# Reading the interface between a minibinder and a GNAT acetyltransferase

The target was a GNAT family N-acetyltransferase from Paracholeplasma, possibly a single domain of the full protein. The site took in a helical region, several neighbouring strands and the loops around them. The binder was a 70-residue miniprotein that met this surface with two helices and the loop between them.

Target sequence: MERIVTKRLVLRALKPSDAAAMFDYAKTDEVGPQAGWTPHKSVEESANILNYMIRTNEVWGITTRDNDTLIGTIGLHKDEDEKSTFRSLGYVLHPAYHGQGLMTEAVKALIVYAFEQTNIDIIGCGHFTDNIASQRVIEKCGFIYQKNIEKDFNLFGFKVRKTCAEYEITIDMYKENKLLWQQH

Starting binder sequence: SIEELEQMLADYEEDLKYYKIFMQGFKDYFEKTGKFPFEFLQLAQKLQRQYKRTQERYAETMEEYKEALK

Co-folded model of the target and the binder:
């Protein structure tokens, strides 16, 4: 994993020791949000999710520049076609770090990396239509709305149906206006 | 060859073992938090597809292996 440094952030390879911090940022009840992860077993389950992310080699850990404690993850996920130059952007940020432009900063840096240093030529992203905060981040990152899609996730006995707004950035759009994404 | 089939089966068995562990991580997160982050749903769905595909390949390779032993 290539290390990427921004004004306030570091995007780095995930490591096994990140499990404790990953458990902590999934825990959301410090300021009154709903309960996060459960105690000891949740730490082990965070390690399992983390180890999968490490195995994919598609996910960066997000930290601040002065503290190597994980505050989120950001990834560029391959589709089923190994030769595909398309990637799906995904991310999670600790709630305490919301509302500071940090996710926009991380996403823009990863977009620059993808188009400048890899063979990726299209990045897709989406959000659930009821998530206005995610919509704002996606739009600020220069993604262009494509369509709404109903997605059915039938996972492990869960049935989750959500309407997702789908967006894209192409390498041609990036080349036409690089300064939108470059933060140096 | 029989050795190649044996190696493939061993590799699939190891992958299936790890995929089950990874899927349990997502399942426990969803059960205990009641939350379904977009990123986690995408990762879990991809993982479930990988698991299903590997099970199918294992079954096909096992049939091939049994035939080769005749």
């Amino acid at each position: 994993m290539e290390r990427i440094v921004t004004k306030r952030l570091v995007l780095r390879a995930l490591k096994p020791s990140d499990a404790a911090a990953m458990f902590d940022y999934a825990k959301t009840d410090e300021v009154g949000p709903q309960a996060g992860w459960t105690p000891h077993k949740s730490v082990e389950e965070s390690a399992n999710i983390l180890n999968y992310m490490i195995r994919t080699n598609e996910v960066w850990g997000i930290t601040t520049r002065d503290n190597d404690t994980l505050i989120g993850t950001i990834g560029l996920h391959k589709d089923e076609d190994e030769k595909s130059t398309f990637r799906s952007l995904g991310y999670v940020l600790h709630p305490a770090y919301h509302g500071q432009g940090l996710m926009t900063e991380a996403v823009k840096a990863l977009i620059v990396y993808a188009f400048e240093q890899t063979n990726i030529d299209i990045i897709g992203c989406g959000h659930f239509t009821d998530n206005i905060a995610s919509q704002r981040v996606i739009e600020k990152c220069g993604f262009i709305y494509q369509k709404n899609i109903e997605k059915d996730f039938n996972l492990f006995g869960f049935k989750v149906r959500k309407t997702c707004a789908e967006y894209e950035i192409t390498i041609d759009m990036y080349k036409e206006n690089k300064l939108l994404w470059q933060q140096h | 060859s029989i050795e190649e089939l044996e190696q493939m089966l061993a590799d699939y068995e190891e992958d299936l073992k790890y995929y089950k562990i990874f899927m349990q991580g997502f399942k426990d997160y969803f059960e205990k938090t009641g939350k379904f982050p977009f990123e986690f749903l995408q990762l879990a769905q991809k993982l479930q597809r990988q698991y299903k595909r590997t099970q199918e390949r294992y079954a096909e390779t096992m049939e091939e292996y049994k035939e080769a032993l005749k």

All the complexes here were modelled, so both the structures and the binding outcomes were predictions rather than measurements. Each mutant was built from and compared with the parent sequence, meaning the best design up to that point. Mutations were always in the binder.

## Contacts with target L155 and the helix around Y52

The Q48K change, in binder helix 2, was predicted to hurt binding badly. In the parent sequence, Q48 rested against target L155, and with lysine there the binder could no longer be placed reliably on the target. One plausible reading is that a positive charge was unwelcome beside this hydrophobic side chain, although there were no trustworthy new contacts to check that against. Glutamine was kept.

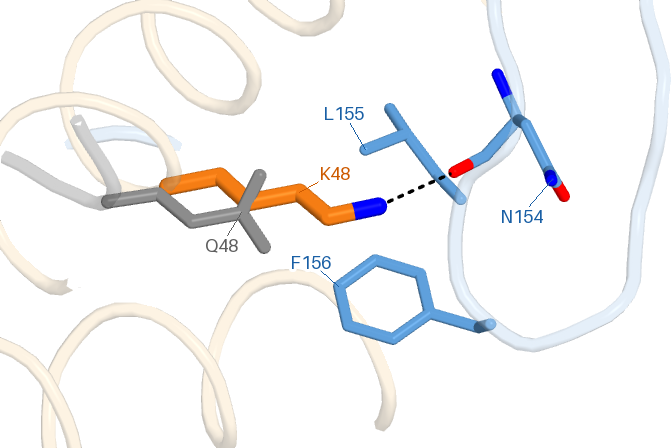
Q48K beside target N154, L155 and F156, with the old side chain in gray, the new one in orange and target residues in blue. Dashes in these pictures mark polar contacts in a single prediction; the text follows the consensus of the predictions, so the two can differ.

In the model, I21F appeared to leave the binder no better or worse at binding the target. I21, on helix 1, lay against target N48. Phenylalanine kept that contact and added a hydrogen bond to N48 through its backbone. Elsewhere, binder K35, E39 and Q45 picked up hydrogen bonds to the target backbone at A26, Y91 and D152, respectively. These additions brought no net benefit, a reminder that a longer list of contacts need not mean a better design. The mutation was not carried forward.

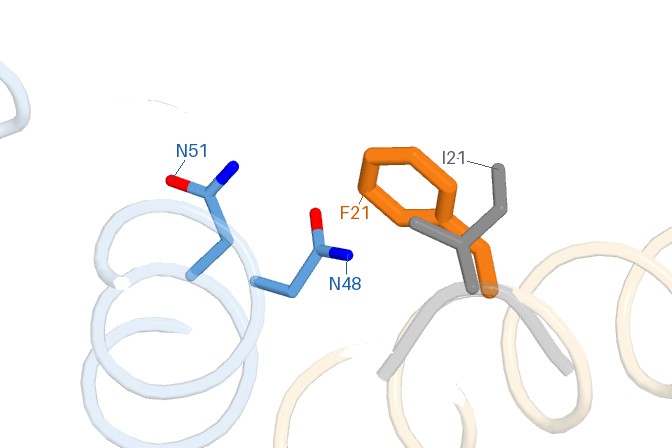
I21F with target residues N48 and N51.

The F26L variant was predicted to be a far weaker binder than the parent sequence. F26 reached out from helix 1 to target I49, Y52 and F156, linking the helical side of the site to the F156 loop. The leucine mutant had no dependable binding pose. Leucine is also hydrophobic, but it is smaller and lacks a flat ring, so it probably could not span the same space between the target's aromatic side chains. F26 stayed.

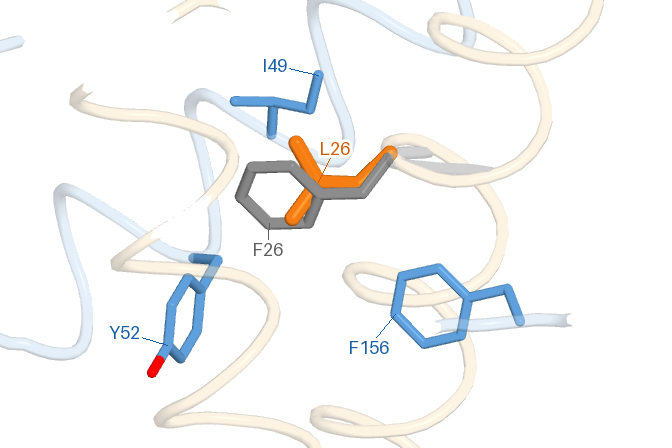
F26L, with the variant laid onto the earlier design's pose, among target I49, Y52 and F156.

The F22L change, one helical turn away, hurt predicted binding. The phenylalanine had lain along target N51, Y52 and R55. Leucine still touched Y52, but its other partners became target N48 and I49. Binder F30 also lost contact with target F156, while binder Q48 gained it. The ring likely covered the surface toward N51 and R55 in a way that a compact, branched side chain could not, and the parent sequence was retained.

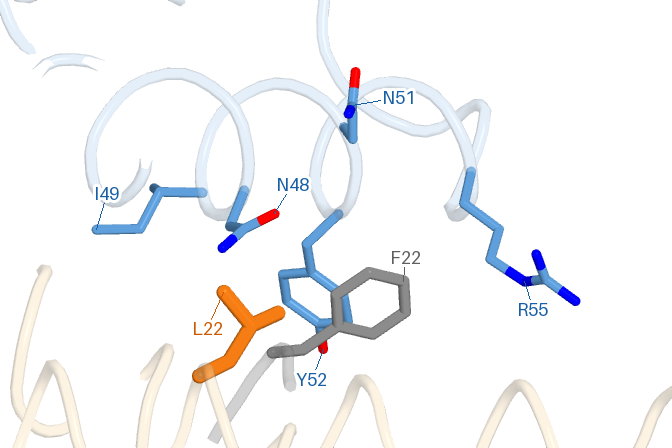
F22L alongside target N48, I49, N51, Y52 and R55.

## The strands facing the start of helix 2

As modelled, F38Y appeared to leave the binder better at binding the target. F38 sat against target G126, H127, F128 and C164. Tyrosine preserved all of that packing and added a hydrogen bond to target K151, which suggests that the site suited an aromatic ring with a polar tip. Binder Q45 also gained a hydrogen bond to the backbone of target D152, though the same bond had appeared with I21F to no advantage. F38Y became part of the parent sequence.

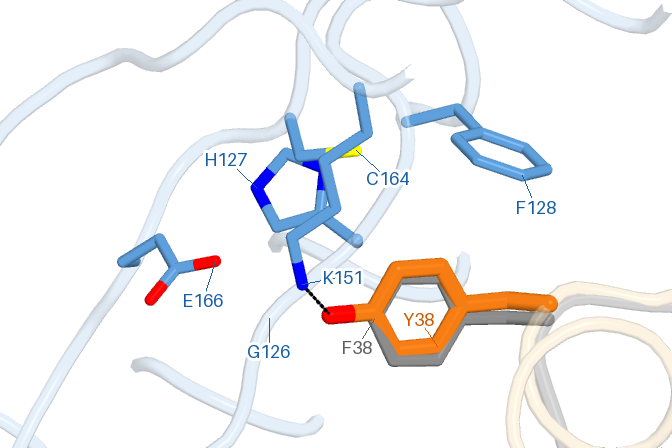
F38Y with target G126, H127, F128, K151, C164 and E166.

## Helix 1 near target W37 and E45

The G25Y variant was computed to be a much weaker binder than the parent sequence. G25 had only grazed target E45, N48 and I49. Tyrosine made contact with target W37, T38 and I49, but the binder as a whole moved. Binder F22 left target N51 and R55 and gained I49, binder F26 lost I49, and binder Y18 and Y19 came against target Y52. Glycine's lack of a side chain probably let helix 1 sit close to the target, whereas a bulky ring forced a poorer arrangement. G25 was kept.

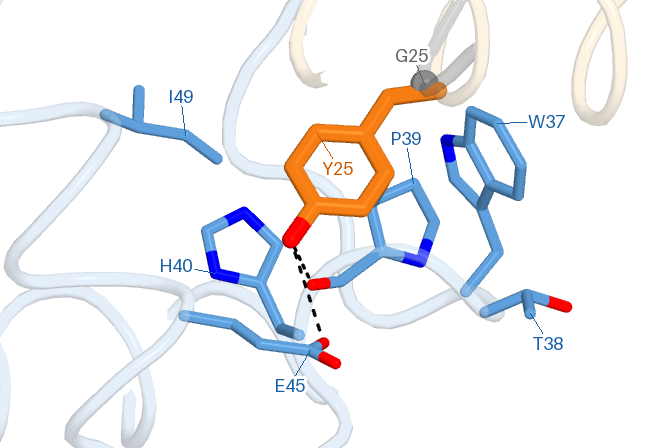
G25Y, with the old binder laid onto the new pose, near target W37, T38, E45 and I49.

The K32G change was predicted to help binding. K32, near the end of helix 1, had touched target W37 and formed a salt bridge with target E45, whereas glycine made no lasting contact. Farther away, binder Q48 gained a hydrogen bond to the backbone of target N154, binder Q50 settled against target Y52, and binder Q45 lost contact with target L155. The local contacts did not explain the gain. Exposed salt bridges often contribute little, and removing the long side chain may have let the binder seat itself better. K32G was carried forward with F38Y.

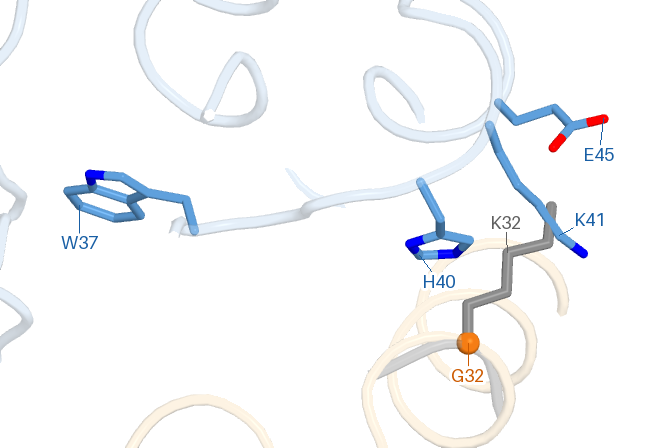
K32G next to target W37, H40, K41 and E45.

## Along the face of helix 2

In the model, Q48L appeared to leave binding about where it was. Leucine kept the contact with target L155 but gave up glutamine's hydrogen bond to the backbone of target N154. Either that bond mattered little or a more hydrophobic contact made up for it. Set beside Q48K, which was made in an earlier parent sequence, this pointed to lysine's charge as a likelier problem than the loss of glutamine. Q48 remained.

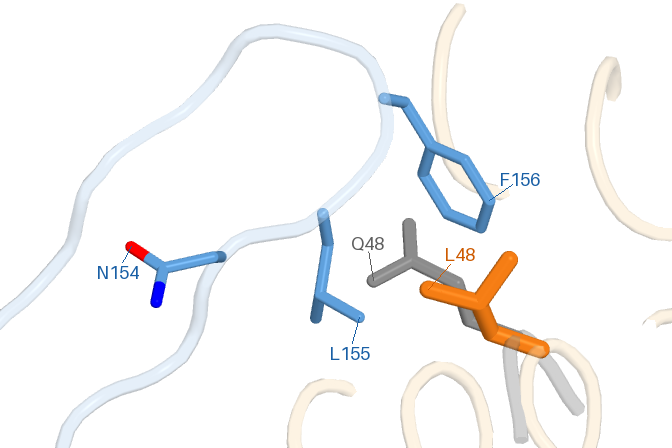
Q48L beside target N154, L155 and F156.

The Q50N variant was a weaker predicted binder than the parent sequence. Q50 both hydrogen-bonded to target Y52 and lay against it, while asparagine scarcely reached it. The two side chains end in the same amide, but asparagine is one methylene shorter, so reach was the likely issue. The mutation was dropped.

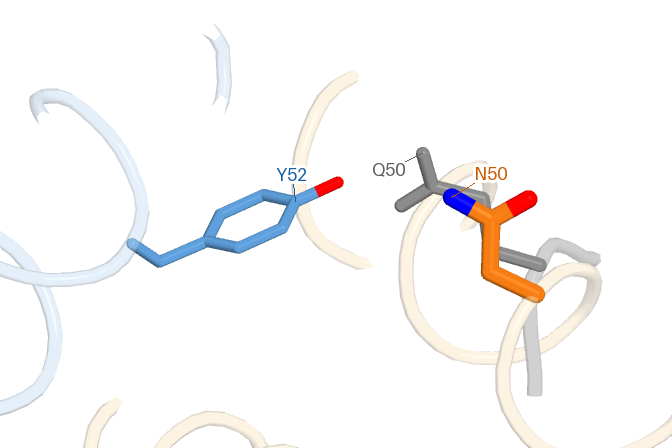
Q50N with target Y52.

The Q50W change was also predicted to hurt binding. Tryptophan touched target Y52 and extended to T56, and binder Q45 regained contact with target L155, but the hydrogen bond to Y52 was gone. Together with Q50N, this suggested that the position needed a polar group at the proper distance from Y52, and that extra surface was no substitute. Glutamine again stayed.

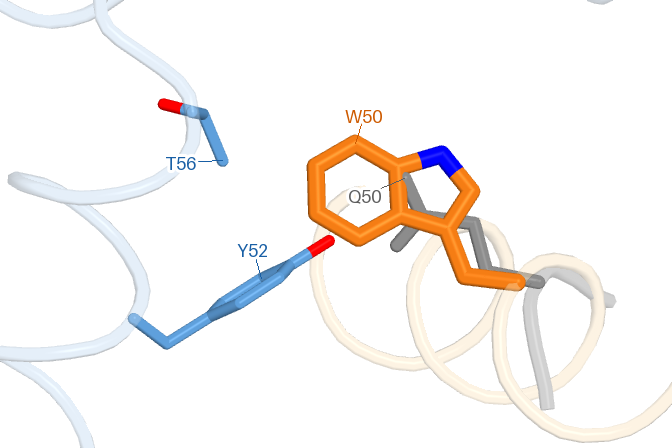
Q50W with target Y52 and T56.

As modelled, L41A appeared to leave the binder worse at binding the target. L41 fitted against the rings of target F128 and F153, and alanine reached only F153. Binder F36, in the loop, picked up contacts with target F128, F153 and L155, while binder F30 lost target F156. The shorter side chain probably left a hydrophobic gap that this rearrangement only partly filled, and L41 was retained.

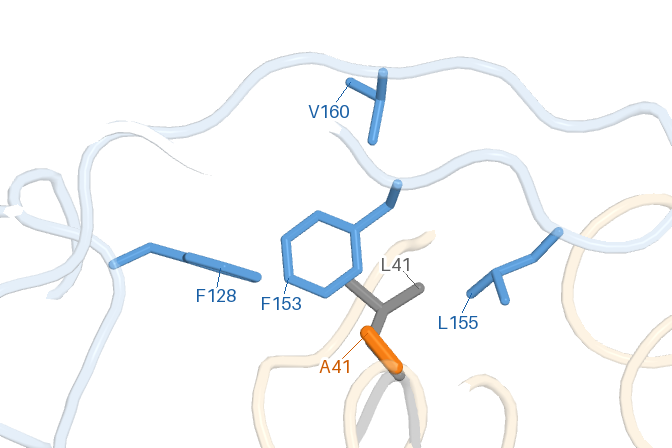
L41A among target F128, F153, L155 and V160.

## The flanks of the site, around target F156 and E58

The M23R variant was predicted to be a far weaker binder than the parent sequence. M23, on helix 1, leaned on target F156, and arginine did too. The only contact lost was between binder Y29 and target I49, which hardly explained so large a drop. Possibly it was costly to hold arginine's bulky, charged end beside this hydrophobic part of the target. The mutation was discarded.

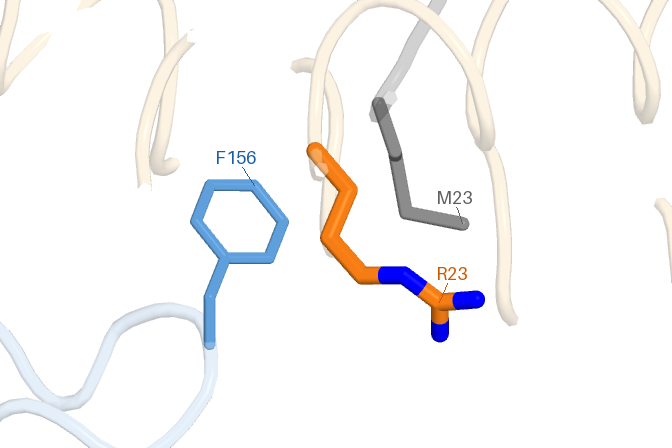
M23R next to target F156.

The K46Y change, in helix 2, hurt computed binding. K46 formed a salt bridge with target E58 and a hydrogen bond to the backbone of target K78. Tyrosine made neither and only brushed target Y52, K78 and D79. Binder Q50 also stopped resting against Y52, although binder F40 and Q45 gained contacts with target M22 and L155, respectively. This polar spot seemed to suit a flexible side chain with a positive tip much more than a rigid, neutral ring, and K46 was kept.

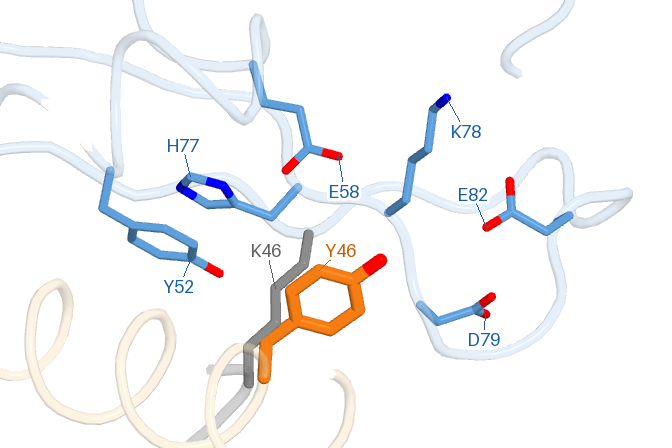
K46Y with target Y52, E58, H77, K78, D79 and E82.

In the model, E31W appeared to make the binder neither better nor worse at binding the target. E31, late in helix 1, touched target F158, and tryptophan touched the same residue without finding new partners. That such different side chains fared alike suggested a tolerant position at the edge of the interface. The parent sequence was unchanged.

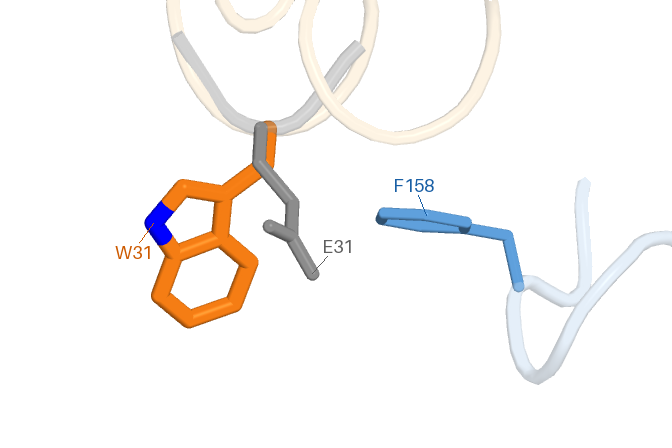
E31W beside target F158.

The M23Q variant was predicted to be a stronger binder than the parent sequence. Glutamine kept methionine's contact with target F156, and binder F30 lost its own contact with that residue, so the contacts offered no clear reason for the gain. Glutamine is close to methionine in length and is polar but uncharged. It may have suited a partly exposed position while avoiding the charge and bulk of arginine. M23Q was adopted.

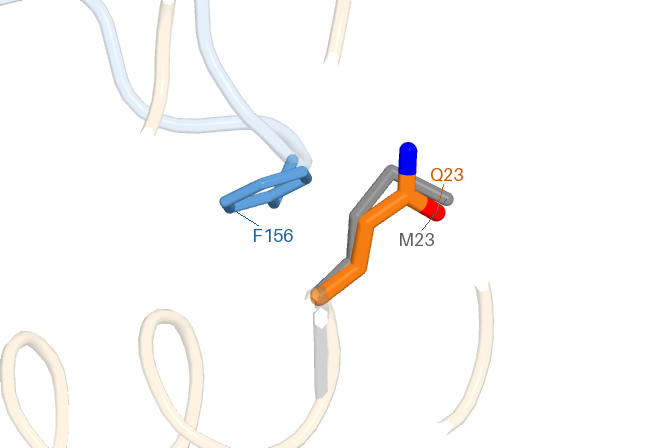
M23Q next to target F156.

## The whole interface

The best design combined M23Q, K32G and F38Y. It was predicted to bind far better than the starting sequence, and its interface was modelled with confidence.

Final binder sequence: SIEELEQMLADYEEDLKYYKIFQQGFKDYFEGTGKFPYEFLQLAQKLQRQYKRTQERYAETMEEYKEALK

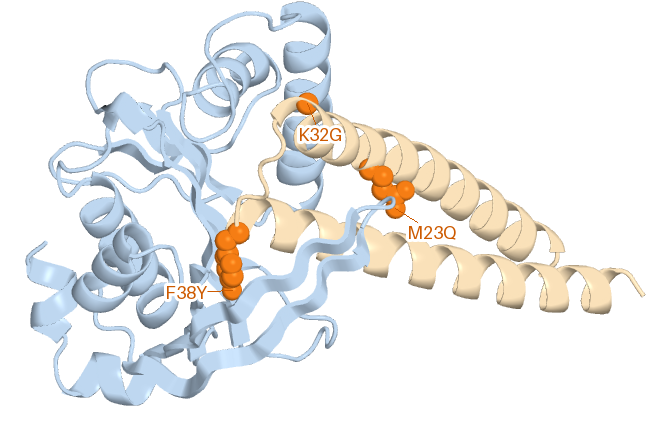
The final complex, with the target in pale blue, the binder in pale orange and the side chains that differ from the start as orange spheres.

The predictions favored a binder with a well-filled hydrophobic core at the interface. On helix 1, that meant phenylalanine at 26, bridging target I49, Y52 and F156, and at 22, along target N51, Y52 and R55. On helix 2, it meant leucine at 41 against target F128 and F153, and tyrosine at 38 against the strands. The hydrogen bond from Y38 to target K151 was not seen in the final model, so it remained a tentative explanation for that preference. Binder E39, F40, L43 and L47 also contacted the target, but they were never mutated and their importance was untested.

Around that core, the predictions favored polar side chains that reached specific partners, namely lysine at 46 for target E58 and the K78 backbone, and glutamine at 50 for target Y52. Near target L155 and F156 they favored uncharged residues, with glutamine at 23 and either glutamine or leucine at 48. Glycine was preferred to the larger residue compared with it at both 25 and 32, even at the price of a salt bridge at 32. Positions 21 and 31 accepted aromatic rings without benefit.

By these predictions, a binder for this target should avoid positive charge at 23 and 48, bulk at 25, smaller side chains at 22, 26 and 41, and replacements at 46 or 50 that give up their polar contacts.